The starting design is a 66-residue helical minibinder that rests its first and third helices against strands and loops of its target, a Csn2-family CRISPR-associated protein from Bacillota.

Target: MKLANSKFFETLDFEKGSQTLVVENVELLRTIILQLKFQINNKIGDFILSDKDAILDISKNILLITDVFEISSLSKQLKNKLQQYVESNYDNDDLYQDLYQKLIDFGNDLINSSPYPLCFNQSITKIDMIKLLDIQLEHNYSSLLEEIVDYIDIFSQIIKTKLFVFISLRSYLTGEEFNNFIKIMDYKGIRILLIERYLSLDNSIVDNVQIIDKDLCVI

Starting binder: MSEEEKKEIFKIVFQMLRDAETDEELEEAIELLIKNSDHFTEKELKLLIKLAGRMKAKRERKKEQQ

Structure prediction before any mutation:
């Protein structure tokens, strides 16, 4: 899998693993992030995501994470797909049919004493009940890194997101935490792009790095 | 040599390659890279060699612009 934009950087190749793009020029860094965000949202731009020569839709295959402390806000984006996943894996039809009949009986009881000709929705499905229960991700993580890993894994498995792009993630992790994060992602077959202002040299992973210096040179 | 000392040498060589302003400074950094090459991991050595080549190419482009 490769991410290309010849205006900004040398093609990033994710076959060898996750990649770090260090951009030491402030204006270029801002431009890359804004144009990537714009293309994800509007499907217009010069980024090309490819996998084995097939061009992938960036809006469907890239998740841009600019603020890891707000990663739980992604639960809203996942909600419909997560609820569909729960429904498709649920196979106790007897309990559903019993609940459905009780809801119909309750609806009839509610309207039976009315002087008005009332009706109600008699087409209540499993997904309607799941939505009524507001089935969603639990928000009680003990660590930020555990939360990040779980959200990324869910997006990879359910949404089929191919690439996770983090802005300044390295600034919030120790060298050991970062190395463990990358190992977990590699084990899961999940590819990360880190976009950073500076390279951290604190005994972290130093391979798979492209540096664009303040003079716009790839070094 | 301790792992901490090897890590410090890596940072010194990396920074010398980045900070070189003359051909002589760049050659000095490359000489230190070669002298200490057995103290670097394979991944660190690959990064430093790539950086040295890229910094040399950058200096050649700057000379052509002047």
């Amino acid at each position: 899998m490769k991410l290309a934009n010849s205006k900004f950087f040398e093609t990033l190749d994710f076959e060898k693993g996750s990649q770090t793009l260090v951009v030491e020029n402030v204006e270029l860094l801002r431009t890359i992030i804004l144009q990537l965000k714009f293309q994800i949202n509007n499907k217009i731009g010069d980024f090309i995501l490819s996998d084995k020569d097939a061009i992938l839709d960036i809006s469907k295959n890239i998740l841009l994470i600019t603020d890891v402390f707000e990663i739980s806000s992604l639960s809203k984006q996942l909600k419909n797909k997560l609820q569909q996943y729960v429904e498709s894996n649920y196979d106790n039809d007897d309990l559903y049919q019993d609940l459905y009949q009780k809801l119909i009986d309750f609806g009839n009881d509610l309207i039976n004493s009315s002087p008005y000709p009332l009706c109600f929705n008699q087409s209540i499905t499993k997904i309607d009940m799941i939505k009524l229960l507001d089935i969603q991700l639990e928000h009680n993580y003990s660590s930020l890194l555990e939360e990040i890993v779980d959200y990324i894994d869910i997006f990879s498995q359910i949404i089929k997101t191919k690439l996770f792009v983090f802005i300044s993630l390295r600034s919030y992790l120790t060298g050991e935490e970062f190395n463990n994060f990358i190992k977990i992602m590699d084990y899961k077959g999940i590819r990360i792009l880190l976009i950073e202002r500076y390279l951290s040299l604190d005994n972290s992973i130093v391979d798979n790095v492209q540096i664009i210096d303040k003079d716009l040179c790839v070094i | 040599m301790s792992e901490e000392e090897k890590k410090e040498i890596f940072k010194i060589v990396f920074q010398m390659l980045r900070d070189a302003e003359t051909d002589e400074e760049l050659e000095e950094a490359i000489e230190l890279l070669i002298k200490n090459s057995d103290h670097f991991t394979e991944k660190e050595l690959k990064l430093l060699i790539k950086l040295a080549g890229r910094m040399k190419a950058k200096r050649e482009r700057k000379k052509e612009q002047q």

Helix 1 lies over the target's L199 and L201, while helix 3 runs past its V206, I219 and several aspartates. Every mutation below is in the binder; E10, E24 and all three-digit positions belong to the target. Both structures and outcomes are computed rather than measured, so real binding may differ.

## Trial 1: R54Q

R54, on helix 3, forms a salt bridge with the target's E10 and lies against V218 and I219. The predicted consequence of R54Q for complex formation is a loss. No reliable pose emerges, perhaps because neutral glutamine cannot preserve the charge pair.

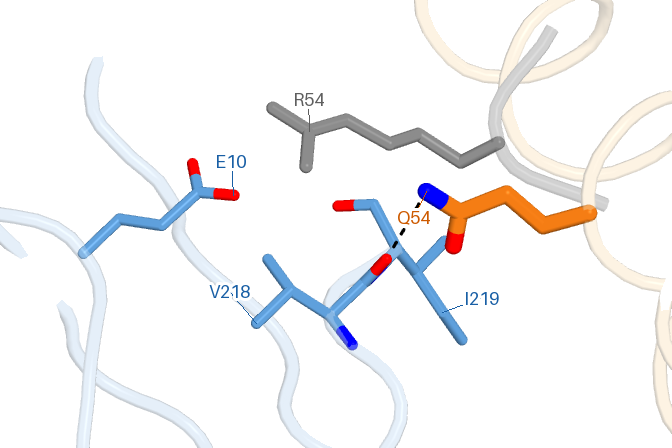
R54Q, with the old side chain gray, the new one orange and target residues E10, V218 and I219 blue. Throughout, dashed lines are the polar contacts of just the one model drawn; a bond that most other predictions lack is treated as absent in the text.

## Trial 2: L47M

L47 rests on V206. Basically, L47M leaves predicted binding about where it was. Methionine, also hydrophobic, makes the same contact, and the baseline keeps leucine.

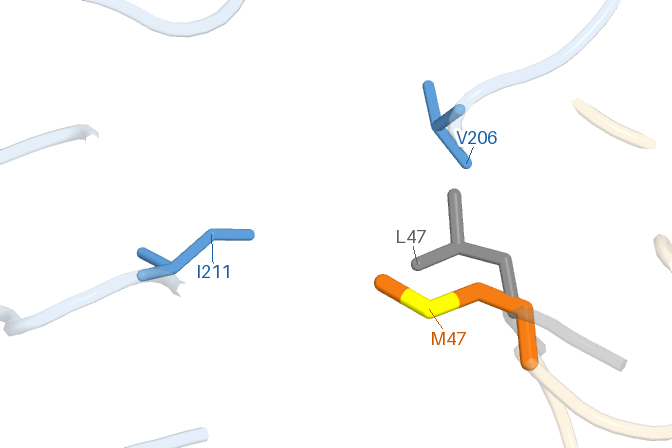
L47M beside target V206 and I211.

## Trial 3: F10W

F10 reaches V206 from helix 1. As far as modelled binding goes, F10W is detrimental. Tryptophan touches both L201 and V206, and binder K11 gains a hydrogen bond to L201's backbone, so the contacts don't explain the loss.

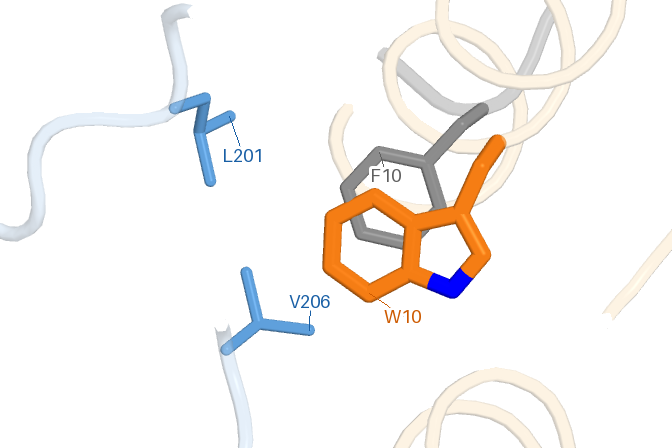
F10W with target L201 and V206.

## Trial 4: F14Y+D19E+D38Q+L51V

F14 covers L199 and L201, L51 meets I219, and D19 and D38 make no lasting contact. The expected result for the complex is a gain, making this the baseline. Y14 extends its contacts to I211, V51 retains I219, and binder F10 picks up L201. Broader hydrophobic coverage may help, though no mutation can be credited alone.

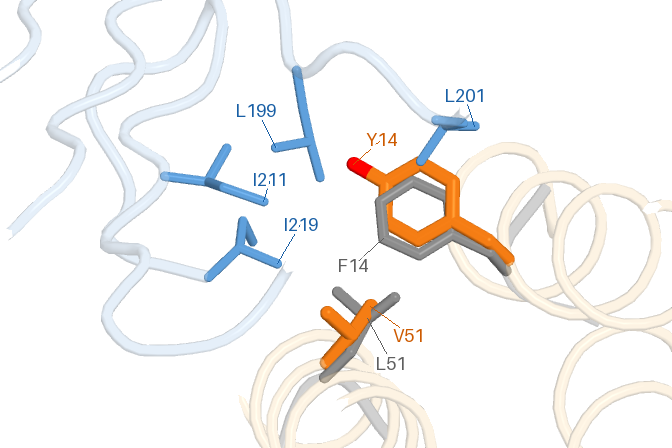
F14Y+L51V among target L199, L201, I211 and I219.

## Trial 5: Y14F+K50F+R54Q+K58R

Y14 sits on the leucine patch, K50 hydrogen-bonds to V209's backbone, R54 pairs with target E10, and K58 bridges D213 and D215. These mutations push predicted binding sharply downward, leaving the binder's placement uncertain. R54Q, unfavorable alone, is a likely contributor.

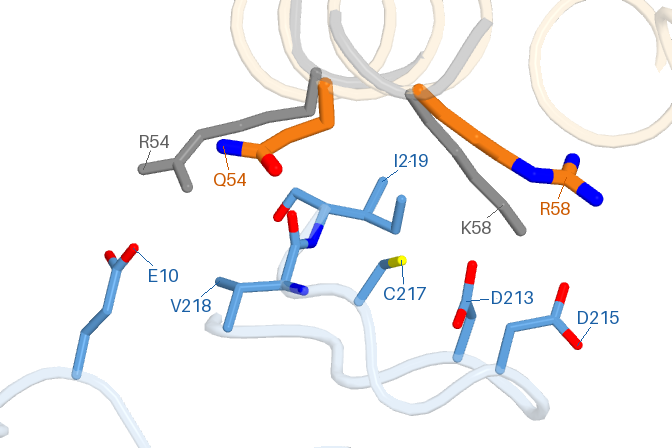
K58R+R54Q overlaid on the baseline pose, near target E10, D213, D215 and I219.

## Trial 6: K50Q

K50 donates a hydrogen bond to the backbone of V209. For predicted binding, K50Q is beneficial, and it joins the baseline. Q50 bonds to the backbones of both V209 and I219, plausibly because its amide can accept hydrogen bonds as well as donate them.

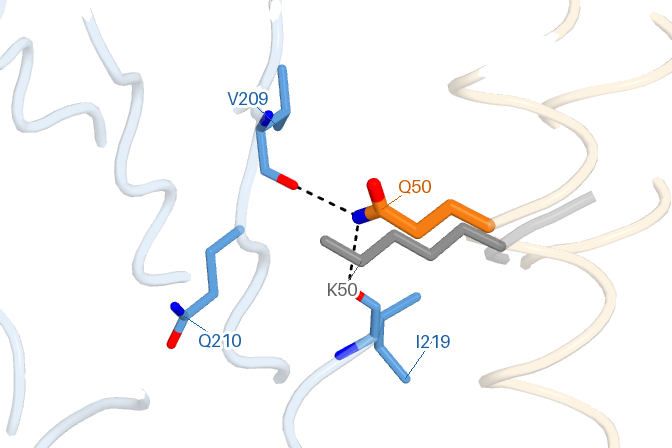
K50Q alongside target V209, Q210 and I219.

## Trial 7: Y14F+E44D+M55F+K58N

Y14 contacts the leucine patch and M55 touches I219. K58 pairs with D213 and D215, while E44 has no regular partner. The computed effect on complex formation is a large loss, with no dependable pose. Removing K58's charge is one possible cause among several.

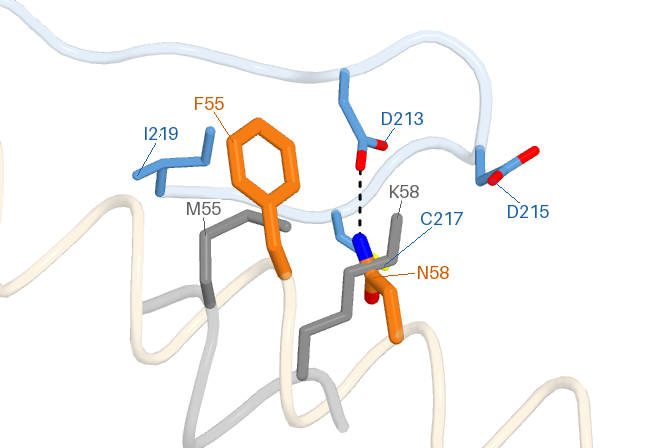
K58N+M55F near target D213, D215, C217 and I219.

## Trial 8: R18A+K46Y

R18 forms a salt bridge with target E24, and K46 only grazes N208. Together, the mutations drive expected binding far down. The binder cannot be placed reliably, possibly because helix 1 loses a charged anchor, although K46Y may share the blame.

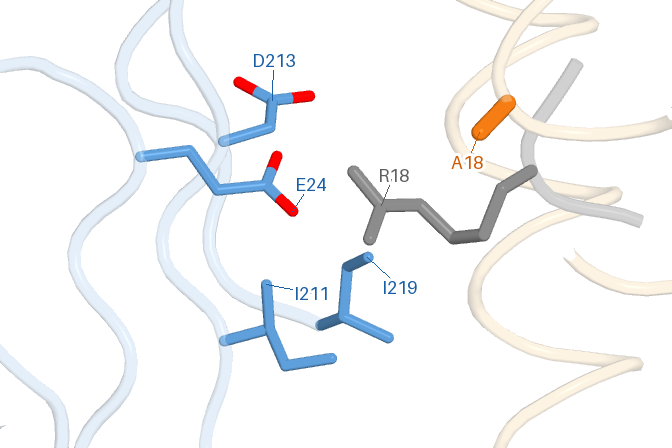
R18A with target E24, I211, D213 and I219.

## Trial 9: Y14W+K46Y+R54K+K58E

Y14 covers the leucine patch, K46 brushes N208, and R54 and K58 hold salt bridges. In modelled binding, this set is highly detrimental. W14 keeps the same partners, but the pose shifts: K54 pairs with D213 instead of target E10, and Q50 loses its backbone bonds. E58 puts negative charge beside D213 and D215, probably repelling them.

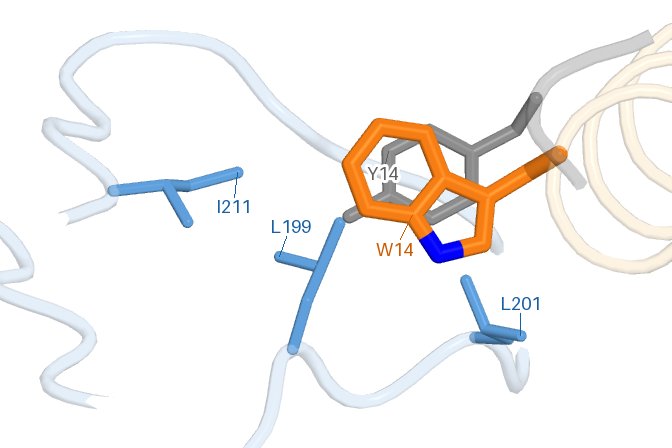
Y14W against target L199, L201 and I211.

## Trial 10: K11H+R18K

K11 lies along L201, and R18 pairs with target E24. The predicted consequence for the complex is a heavy loss, with no trustworthy pose. Lysine keeps the charge at 18 but may lack arginine's reach; histidine might also fit poorly against L201.

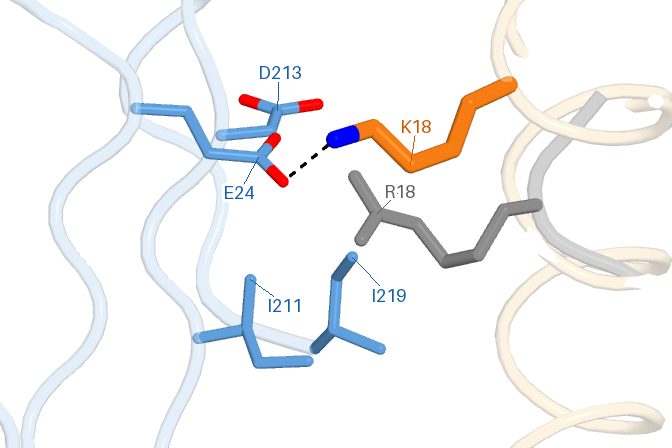
R18K near target E24, I211, D213 and I219.

## Trial 11: F10W+K46L+V51I+K62E

F10 touches L201, V51 touches I219, K46 skims N208, and K62 has no stable contact. This combination moves computed binding downward. W10 sits on V206, I51 only grazes I211 and I219, and Q50 loses its V209 bond. E62 may repel nearby D215, and F10W is already unfavorable alone.

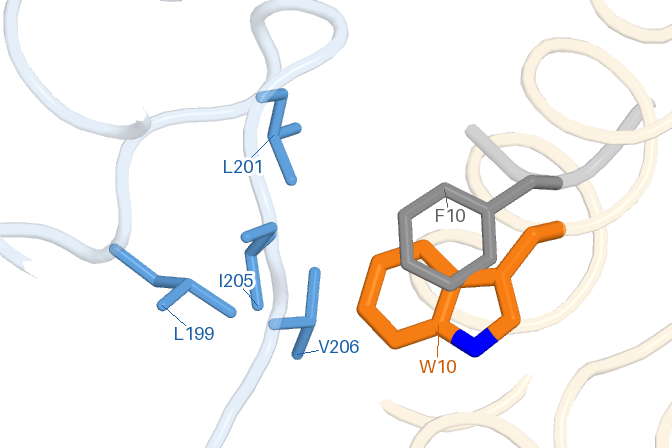
F10W amid target L199, L201, I205 and V206.

## Trial 12: F10I+R18Y+K46Y+R54L

F10 meets L201 and K46 brushes N208, while R18 and R54 pair with the target's E24 and E10. As far as predicted binding goes, the set is very damaging. No convincing pose appears, plausibly because both arginine salt bridges are removed.

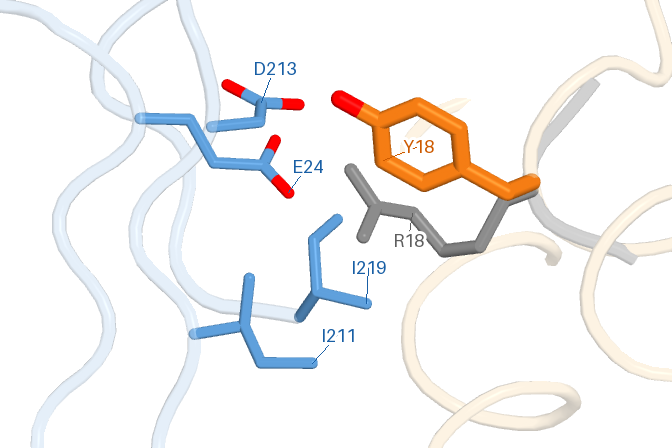
R18Y overlaid on the baseline pose, near target E24, I211, D213 and I219.

## Trial 13: Q15Y+Q65A

Neither Q15, on helix 1, nor Q65, near the binder's end, contacts the target consistently. The modelled consequence for complex formation is a gain, and both mutations enter the baseline. Y15 settles against L201 while A65 stays free, so added aromatic packing is a plausible explanation, though it isn't tested alone.

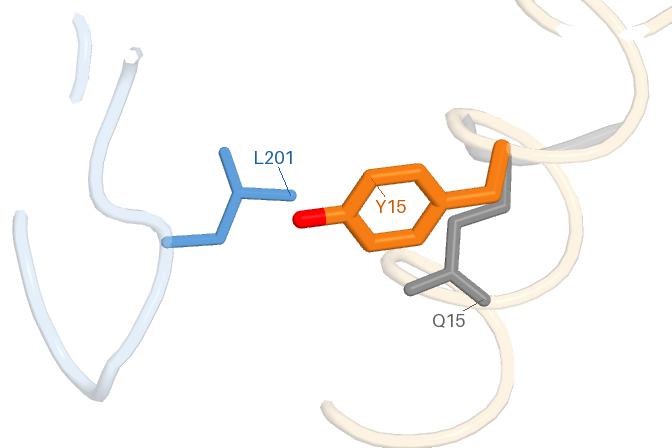
Q15Y beside target L201.

## Trial 14: K46E+K58I

In this baseline K46 pairs with D207, and K58 bridges D213 and D215 while touching C217. The mutations send predicted binding steeply downward. I58 keeps only the C217 contact and E46 finds no steady partner, suggesting that this acidic surface needs positive charge opposite it.

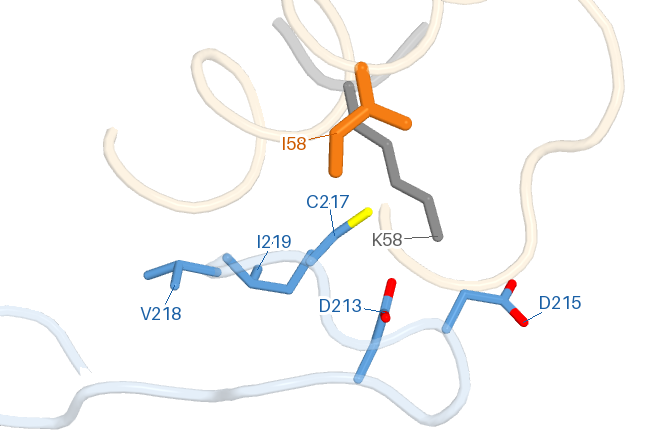
K58I near target D213, D215 and C217.

## Trial 15: F10S+K46Y

F10 leans on L201, and K46 pairs with D207. For expected binding, this pair is strongly detrimental. Neither new residue holds a contact, so the cost could come from lost hydrophobic packing, the lost salt bridge or both.

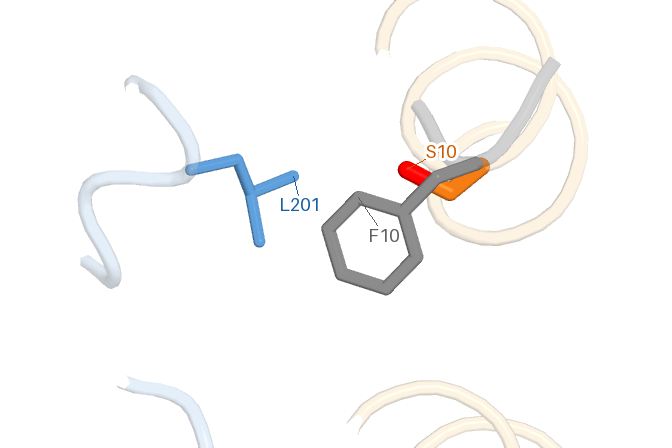
F10S with target L201.

## Trial 16: S37T

S37, on helix 2, makes no lasting target contact. The predicted consequence of S37T is essentially no difference. Binder F10 gains a contact with V206, but threonine stays clear of the target, probably explaining the indifference. The baseline keeps serine.

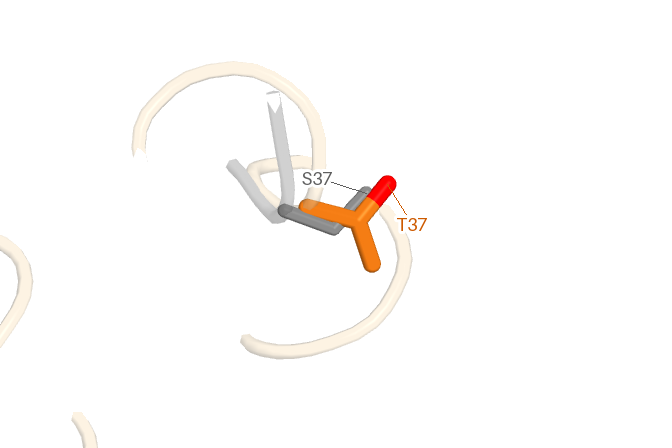
S37T, with no target residue close enough to draw.

## Trial 17: Q50Y+K58R

Q50 bonds to the V209 and I219 backbones, and K58 pairs with D213 and D215. Basically, these mutations push modelled binding far downward. Y50 bonds to and rests on I219 but releases V209, and binder V51 loses I219. R58 keeps the salt bridges without lysine's packing on D215 and C217. The larger side chains may spoil a close fit.

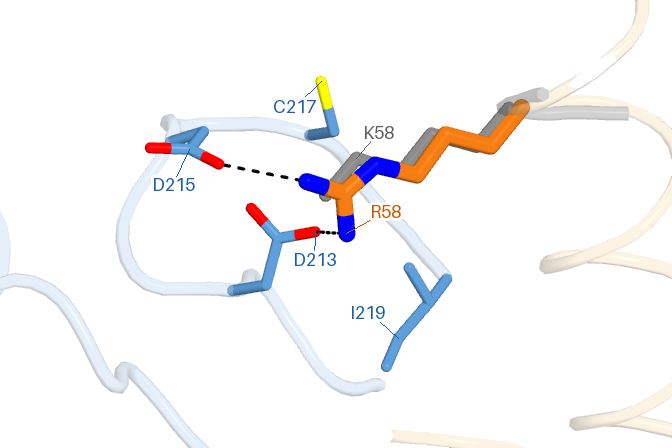
K58R beside target D213, D215, C217 and I219.

## What the target wants

The best design comes from trial 13. It carries F14Y+Q15Y+D19E+D38Q+K50Q+L51V+Q65A and is predicted to bind far better than the start, with a confidently modelled interface.

Final binder: MSEEEKKEIFKIVYYMLREAETDEELEEAIELLIKNSQHFTEKELKLLIQVAGRMKAKRERKKEAQ

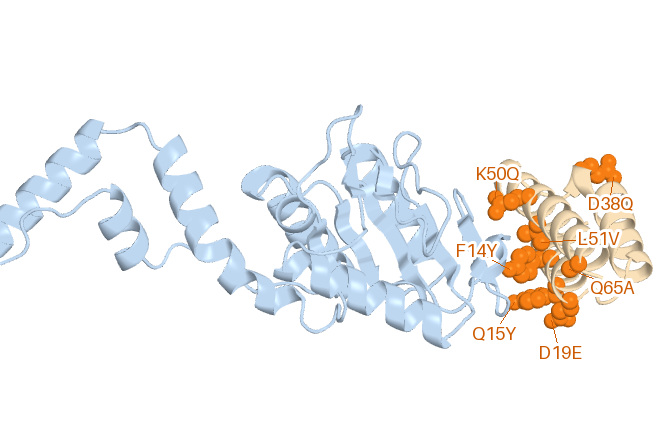
The final complex, with the target pale blue, the binder pale orange and the changed side chains as orange spheres.

On helix 1, the predictions favor aromatic rings around the target's L201: F10, Y14 and Y15, with Y14 also covering L199 and I211. On helix 3, they favor glutamine at 50 for backbone hydrogen bonds, flanked by hydrophobic side chains: leucine or methionine at 47 against V206, and V51 and M55 against I219.

Around this core, they favor positive charges facing the target's acids: R18 to E24, R54 to E10, K43 and K46 to D207, K58 to D213 and D215, and K11 to D202.

The predictions argue most directly against tryptophan at 10 and glutamine at 54. Combined mutations also suggest avoiding a small polar residue at 10, aromatics at 50, and acidic residues near the target's aspartates. Even lysine and arginine swaps at 18, 54 and 58 appear only in variants predicted to bind much worse, so shape may matter there as well as charge.